# Minibinder substitutions against an archaeal eL8/eL30/eS12/Gadd45 domain protein

The target is the ribosomal protein eL8/eL30/eS12/Gadd45 domain-containing protein from unclassified Candidatus Bathyarchaeota.

Target sequence: MDVEKVIKSADTSGRMFLGSKKAMDAAKSGRAVVLILSSNCPPKTVNSVQRHAHLSNIPVCIYPSTSADLGMICGKPFSVSAVTIRSLSDQGLLQALERERDLAPEERK

Starting minibinder sequence: DDEYLERAVNSPDPVREVAYVLIEAVLNDYEESIRRIAEKLKEKFGDEAREKFRRVIEIAYEYLKKELPPDEVEEFLKVARKVLEEL

Predicted starting complex, target first:
């Protein structure tokens, strides 16, 4: 998954939220197309977000680097452990996300 | 977790770096993070901690008002000011 492309597309459209609080709210409400978590997101948070997102049929992507790097991708000087993408206008990116949701990341190499 | 806060207070610009720690804590809803940050500032800076924390809150507010709805920003300010008064 090209997390940087997804974030840039969503940021341009203003359809992105930062932080695990917003990610949990979205996981529970179903109001997101993807949730992105940093690799160092606390395991308790990862597990809870994944459980709720599964029930809401929202894909969860683990960004392969730190919350500091994820924050930098979002254009912020502070660390960001979770990003909520509410919508994407780029249909190619949306279709790529839907393919990843249909395939568990560790199961399809 | 506290490693980032320790690095921030020992940095060349501790007010700004601690503000970044505070912003992350608020966005992730970490319990007692605001009070813990204030306690670290008191431990490191003593009598200067209150003024430094006030500046930390101001910087954090400027970022958080862009990221959160107004009612959530106001709740942050309410809690942070209460902690400031205790400091």
């Amino acid at each position: 998954m090209d997390v940087e492309k997804v974030i840039k597309s969503a940021d341009t459209s203003g359809r992105m939220f930062l932080g695990s609080k917003k990610a949990m709210d979205a996981a529970k409400s179903g109001r997101a197309v993807v949730l992105i978590l940093s690799s160092n997101c606390p395991p308790k948070t990862v597990n809870s977000v994944q459980r709720h997102a599964h029930l809401s049929n929202i894909p969860v992507c683990i960004y392969p680097s730190t919350s500091a790097d994820l924050g930098m991708i979002c254009g912020k000087p502070f660390s960001v452990s979770a990003v909520t993408i509410r919508s994407l206008s780029d249909q190619g990116l949306l279709q790529a996300l839907e393919r990843e949701r249909d395939l568990a990341p560790e199961e399809r190499k | 977790d506290d490693e980032y806060l320790e690095r921030a207070v020992n940095s060349p610009d501790p007010v700004r770096e601690v503000a970044y720690v505070l912003i992350e804590a608020v966005l992730n809803d970490y319990e007692e993070s605001i009070r813990r940050i204030a306690e670290k500032l008191k431990e490191k800076f003593g009598d200067e901690a209150r003024e430094k924390f006030r500046r930390v809150i101001e910087i954090a507010y400027e970022y958080l008002k862009k990221e959160l709805p107004p009612d959530e920003v106001e709740e942050f300010l309410k809690v942070a000011r209460k902690v400031l008064e205790e400091l």

All structures and outcomes here are computed predictions, not laboratory measurements.

## 1. I37->S

Binder I37, in helix 3, makes no steady contact with the target. Is I37->S an upgrade over the starting design for predicted binding?

Result: No, it is a large downgrade, and the model cannot place the variant confidently on the target. Direct contacts do not explain this. Isoleucine may help hold the binder's helices together, a job that suits small, polar serine poorly.

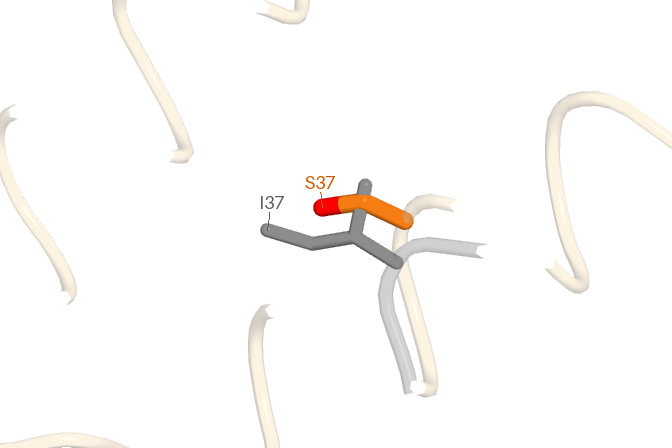
I37->S, with the old side chain gray and the new one orange; target residues, blue in close-ups, are too distant to appear. Dashes in these pictures mark polar contacts in a single prediction; the text goes by what most predictions agree on, which may be fewer bonds.

## 2. E72->S

Binder E72, in helix 5, forms a salt bridge with target K22. Does E72->S compromise predicted binding relative to the current lead, still the starting design?

Result: Yes, severely. No reliable bound arrangement emerges. Serine is short and uncharged, so losing the charge pairing with the target's lysine is the likely cause.

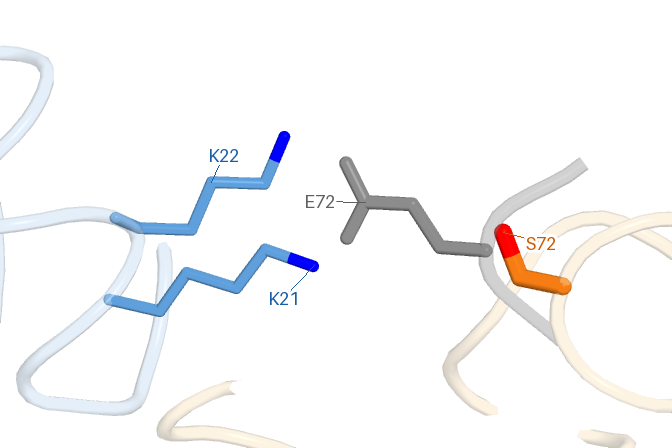
E72->S, shown with target K21 and K22.

## 3. I23->A

Binder I23, in helix 2, rests against target F78. Would ordering I23->A be expected to give me a better binder than I have now?

Result: No, a much worse one, with no dependable predicted complex. Alanine's methyl group probably covers too little of the target's aromatic ring, leaving a gap in the hydrophobic packing.

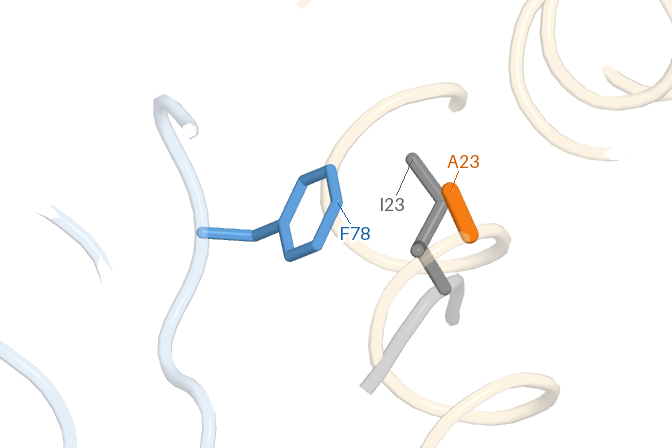
I23->A, shown with target F78.

## 4. N28->F

Binder N28, in helix 2, hydrogen bonds to the backbone of target S20 and the side chains of target S20 and S81. Is N28->F a predicted upgrade over the current lead?

Result: No, it is a steep downgrade, and the binder's placement becomes uncertain. A phenyl ring cannot replace the amide's hydrogen bonds, and it probably crowds this polar site too.

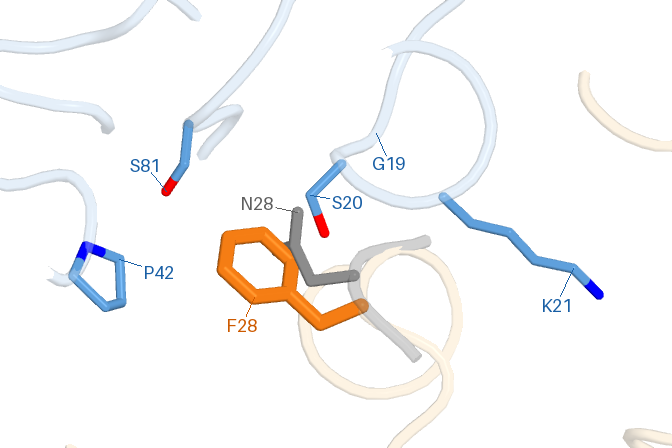
N28->F among target G19, S20, K21, P42 and S81.

## 5. P69->G and E72->L

Binder P69, in a loop, grazes target K22, the salt-bridge partner of binder E72. Do P69->G and E72->L compromise predicted binding relative to the current lead?

Result: Yes, badly. The model finds no convincing way to seat the variant. Leucine cannot pair with a positive charge, which fits the loss in variant 2. Glycine may also loosen a loop that proline stiffens, and the two effects cannot be separated.

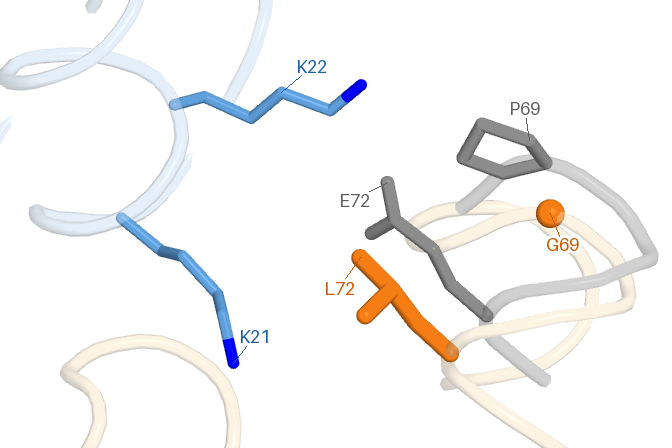
E72->L and P69->G, shown with target K21 and K22.

## 6. N28->D

Binder N28 hydrogen bonds with target S20 and S81 from helix 2. Would ordering N28->D give me a better predicted binder than I have now?

Result: Yes, a much better one, and it becomes the current lead. Binder D28 keeps the bonds to the backbone of target S20 and to both serine side chains, although its own backbone no longer bonds to that residue. The gain therefore probably comes from charge. Target S20 begins a helix, where a free backbone NH and the helix dipole favor a carboxylate, and aspartate supplies one with little change in shape.

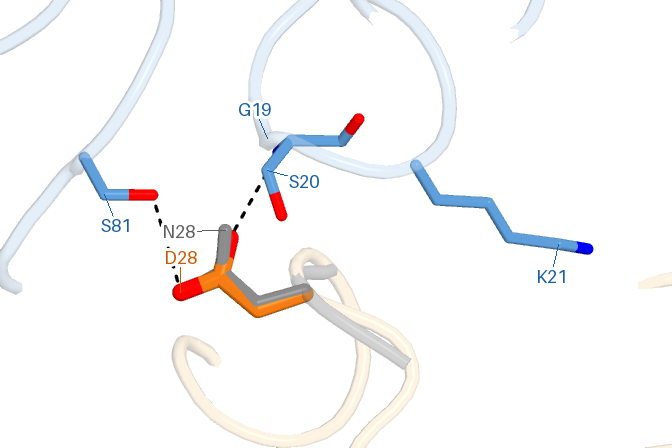
N28->D among target G19, S20, K21 and S81.

## 7. Y4->E and I23->V

Binder Y4, in helix 1, only brushes target S79, while binder I23 lies against target F78. Are Y4->E and I23->V an upgrade over the current lead for predicted binding?

Result: Yes, they are an upgrade, and both join D28 in the lead. Binder E4 hydrogen bonds to target S79, and binder V23 still contacts target F78. The new bond may help, and valine seems to retain enough branched, nonpolar bulk where alanine does not. Neither substitution can be credited alone.

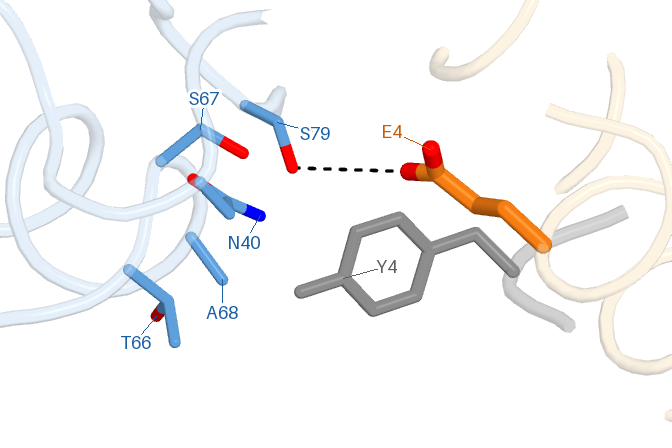
Y4->E, shown with target N40, T66, S67, A68 and S79.

## 8. V23->S and E72->D

Binder V23 touches target F78, and binder E72 pairs with target K22. Do V23->S and E72->D compromise predicted binding relative to the current lead?

Result: Yes, heavily, and no trustworthy complex is modelled. Serine puts a small polar group where the target's ring probably needs nonpolar cover. Aspartate keeps the negative charge but may be too short to reach the lysine. Either or both could be responsible.

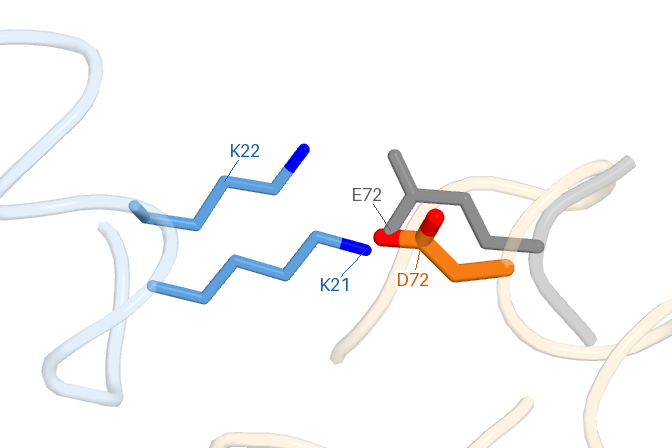
E72->D, with the variant laid onto the earlier design's pose beside target K21 and K22.

## 9. V23->A and L68->K

Binder V23 sits against target F78, and binder L68, in a loop, lightly touches target K22. Would ordering V23->A with L68->K be expected to give me a better binder?

Result: No, a far worse one, whose position on the target is unresolved. Alanine at binder position 23 is already costly by itself in variant 3. The added lysine may also repel target K22.

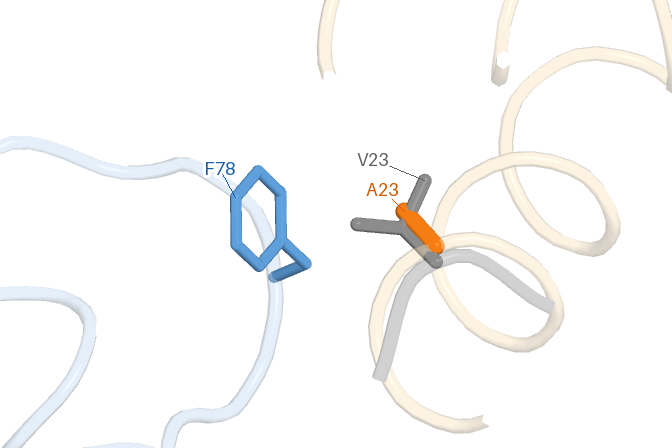
V23->A, shown with target F78.

## 10. E24->G and L27->F

In helix 2, binder E24 lies against target S79. Binder L27 contacts target F78 and shares a backbone-to-backbone hydrogen bond with target K21. Are E24->G and L27->F a predicted upgrade over the current lead?

Result: No, they are a major downgrade, leaving no confidently docked structure. Glycine removes a contacting side chain and may weaken the helix, while phenylalanine may fit poorly in leucine's space. Their separate shares are unknown.

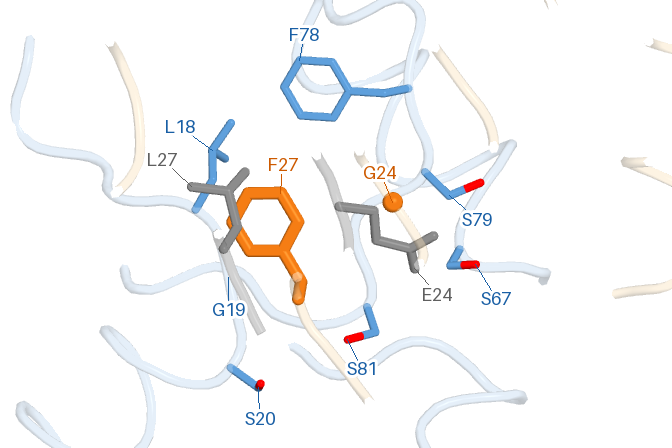
L27->F and E24->G, with target residues including L18, G19, F78 and S79.

## 11. L27->H

Binder L27 meets target F78 with its side chain and target K21 with its backbone. Does L27->H compromise predicted binding relative to the current lead?

Result: Yes, greatly. The model cannot settle on a bound position. With only one substitution, the loss traces to binder position 27. Histidine's flat, polar ring is probably a poor replacement for an aliphatic side chain against target F78.

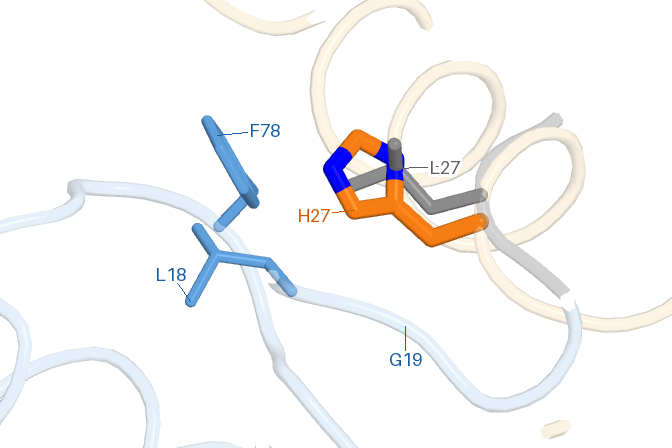
L27->H, shown with target L18, G19 and F78.

## 12. D1->S and D29->G

Binder D1, at the N-terminus, has no lasting target contact. Binder D29, in the loop after helix 2, leans on target K21. Would ordering D1->S with D29->G give me a better predicted binder?

Result: Yes, a better one, and both substitutions enter the current lead. Binder S1 still makes no steady contact, binder G29 only skims target K21, and the bond from binder E4 to target S79 disappears. These contacts do not explain the gain. Glycine might ease the turn beside binder D28, but neither substitution is tested alone.

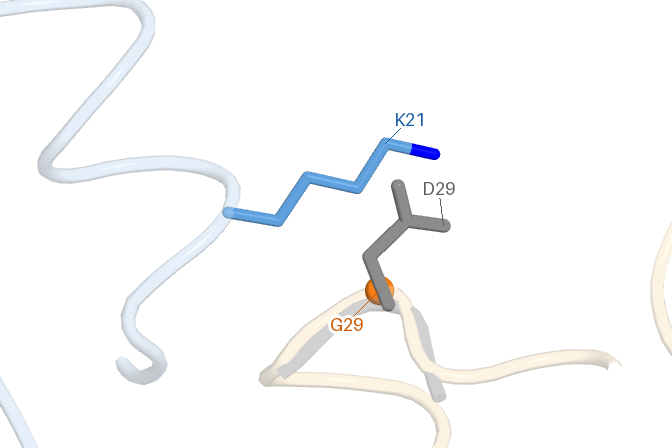
D29->G, shown with target K21.

## 13. E24->N and D28->Y

Binder E24 contacts target S79, and binder D28 hydrogen bonds with target S20 and S81. Are E24->N and D28->Y an upgrade over the current lead for predicted binding?

Result: No, they are a sharp downgrade, with no credible placement on the target. Tyrosine removes the charge and probably overfills the serine site, echoing phenylalanine in variant 4. Asparagine favors helices less than glutamate does and may add to the cost.

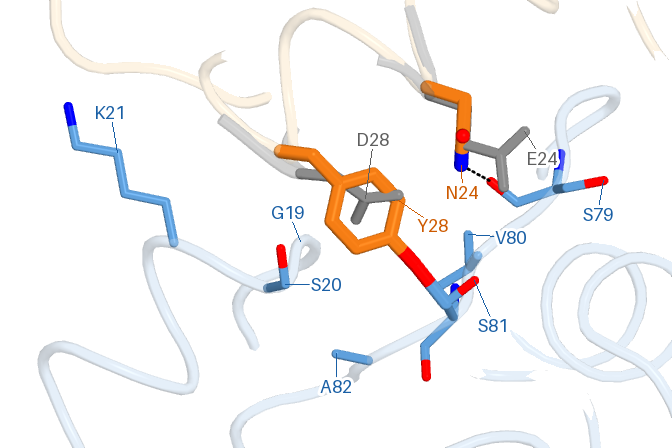
D28->Y and E24->N, with target residues including S20, K21, S79 and S81.

## 14. L27->F and L68->Q

Binder L27 rests on target F78 and bonds to the backbone of target K21, while binder L68 grazes target K22. Do L27->F and L68->Q compromise predicted binding relative to the current lead?

Result: Yes, by a wide margin. Yet binder F27 contacts target L18, G19 and F78, and its backbone bonds to those of target S20 and K21. Binder Q68 has no steady target contact. The broader packing does not account for the drop. The ring may strain the fit, or binder L68 may help support the fold.

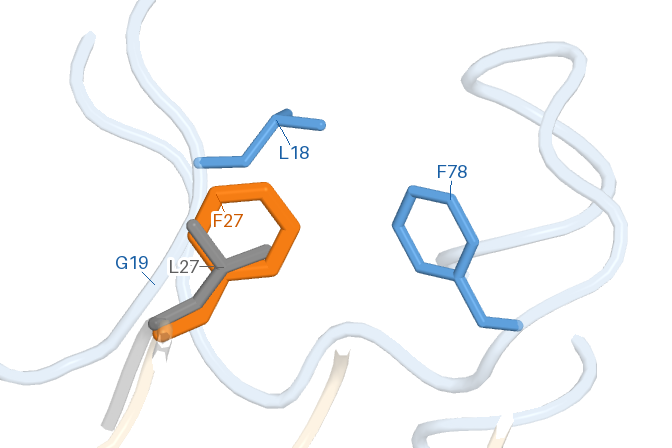
L27->F, shown with target L18, G19 and F78.

## 15. V23->A and D28->E

Binder V23 touches target F78, and binder D28 bonds with target S20 and S81. Would ordering V23->A with D28->E be expected to give me a better binder than I have now?

Result: No, a much worse one. Binder A23 still reaches target F78, which binder E24 now touches too. Binder E28 bonds to the backbones and side chains of target S20 and S81. These contacts offer no clear explanation. Alanine probably covers the ring less well, and the longer glutamate may shift helix 2.

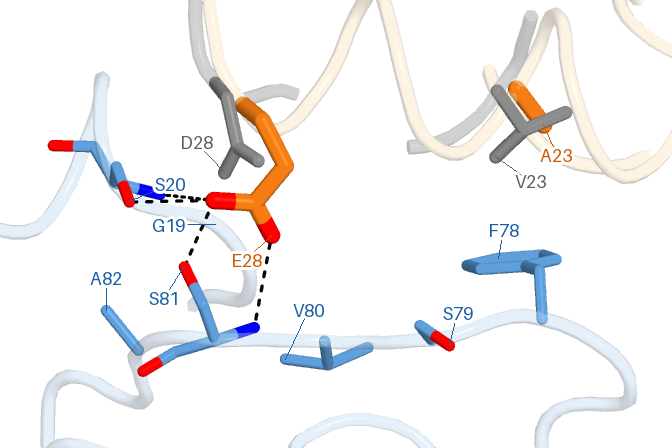
D28->E and V23->A, with target residues including S20, F78, S79 and S81.

## 16. E31->T

Binder E31, in helix 3, has no consistent contact with the target. Is E31->T a predicted upgrade over the current lead?

Result: No, it is a sideways move, and the lead keeps E31. Binder T31 makes no steady contact either, which probably explains why swapping a charged side chain for a small polar one matters little.

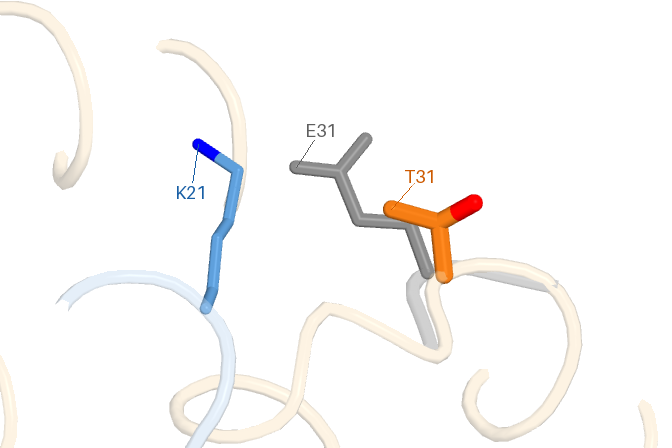
E31->T, shown with target K21.

## 17. L27->F and G29->N

Binder L27 contacts target F78 and the backbone of target K21, a residue that binder G29 just brushes. Do L27->F and G29->N compromise predicted binding relative to the current lead?

Result: Yes, severely. Binder F27 touches target L18, G19 and F78 and keeps the backbone bond. However, binder N29 has no steady contact, and binder D28 loses its bond to target S81. Either substitution could disturb the aspartate between them. Every variant carrying F27 fares much worse, which casts suspicion on the ring, although it is never tested alone.

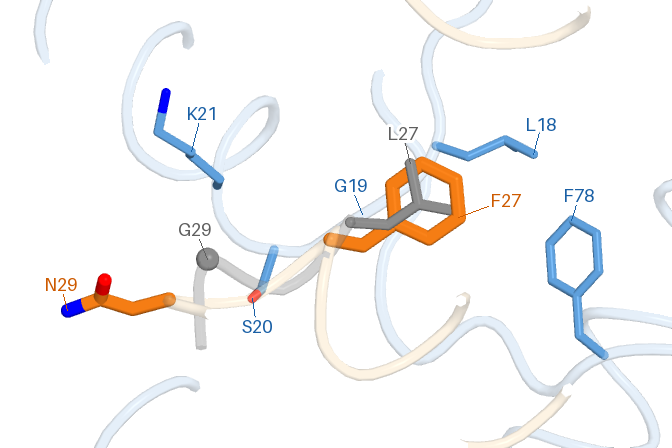
L27->F and G29->N, shown with target L18, G19, S20, K21 and F78.

## The final design

The best design is variant 12, which carries D1->S, Y4->E, I23->V, N28->D and D29->G. It is predicted to bind far better than the starting design, and its interface is modelled with confidence.

Final sequence: SDEELERAVNSPDPVREVAYVLVEAVLDGYEESIRRIAEKLKEKFGDEAREKFRRVIEIAYEYLKKELPPDEVEEFLKVARKVLEEL

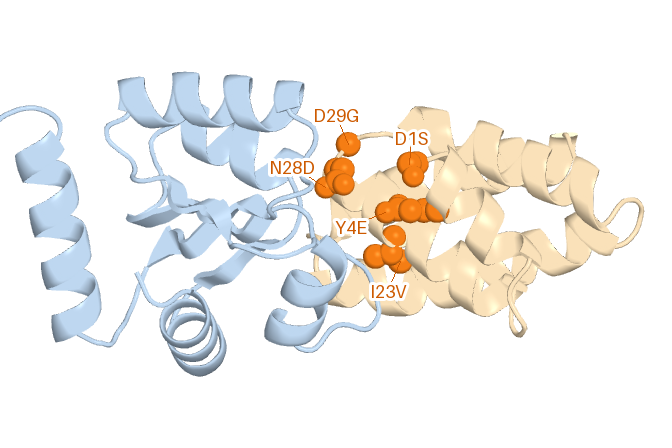
The final complex, with the target pale blue, the binder pale orange and the side chains that differ from the start as orange spheres.

## What this target wants from a binder

The predictions favor nonpolar cover for target P77 and F78. Binder Y20 and Y63, neither of them varied, lie against both, and binder V23 and L27 also meet target F78. Valine or isoleucine suits position 23, and leucine suits position 27.

At target S20 and S81, they favor a short, negatively charged hydrogen-bond acceptor: aspartate at binder position 28 gives the only gain traced to a single substitution. Binder glutamates complete the interface. E72 pairs with target K22, E24 rests on target S79, and the untested E67 pairs with target K76 while touching target L18.

Single substitutions argue against alanine at binder position 23, histidine at 27, phenylalanine at 28 and serine at 72, as well as serine at 37, away from the interface. Paired substitutions suggest, less directly, avoiding serine at 23, glycine or asparagine at 24, phenylalanine at 27, tyrosine or glutamate at 28, and leucine or aspartate at 72. Matching side-chain size and charge appears to matter more to predicted binding than adding contacts.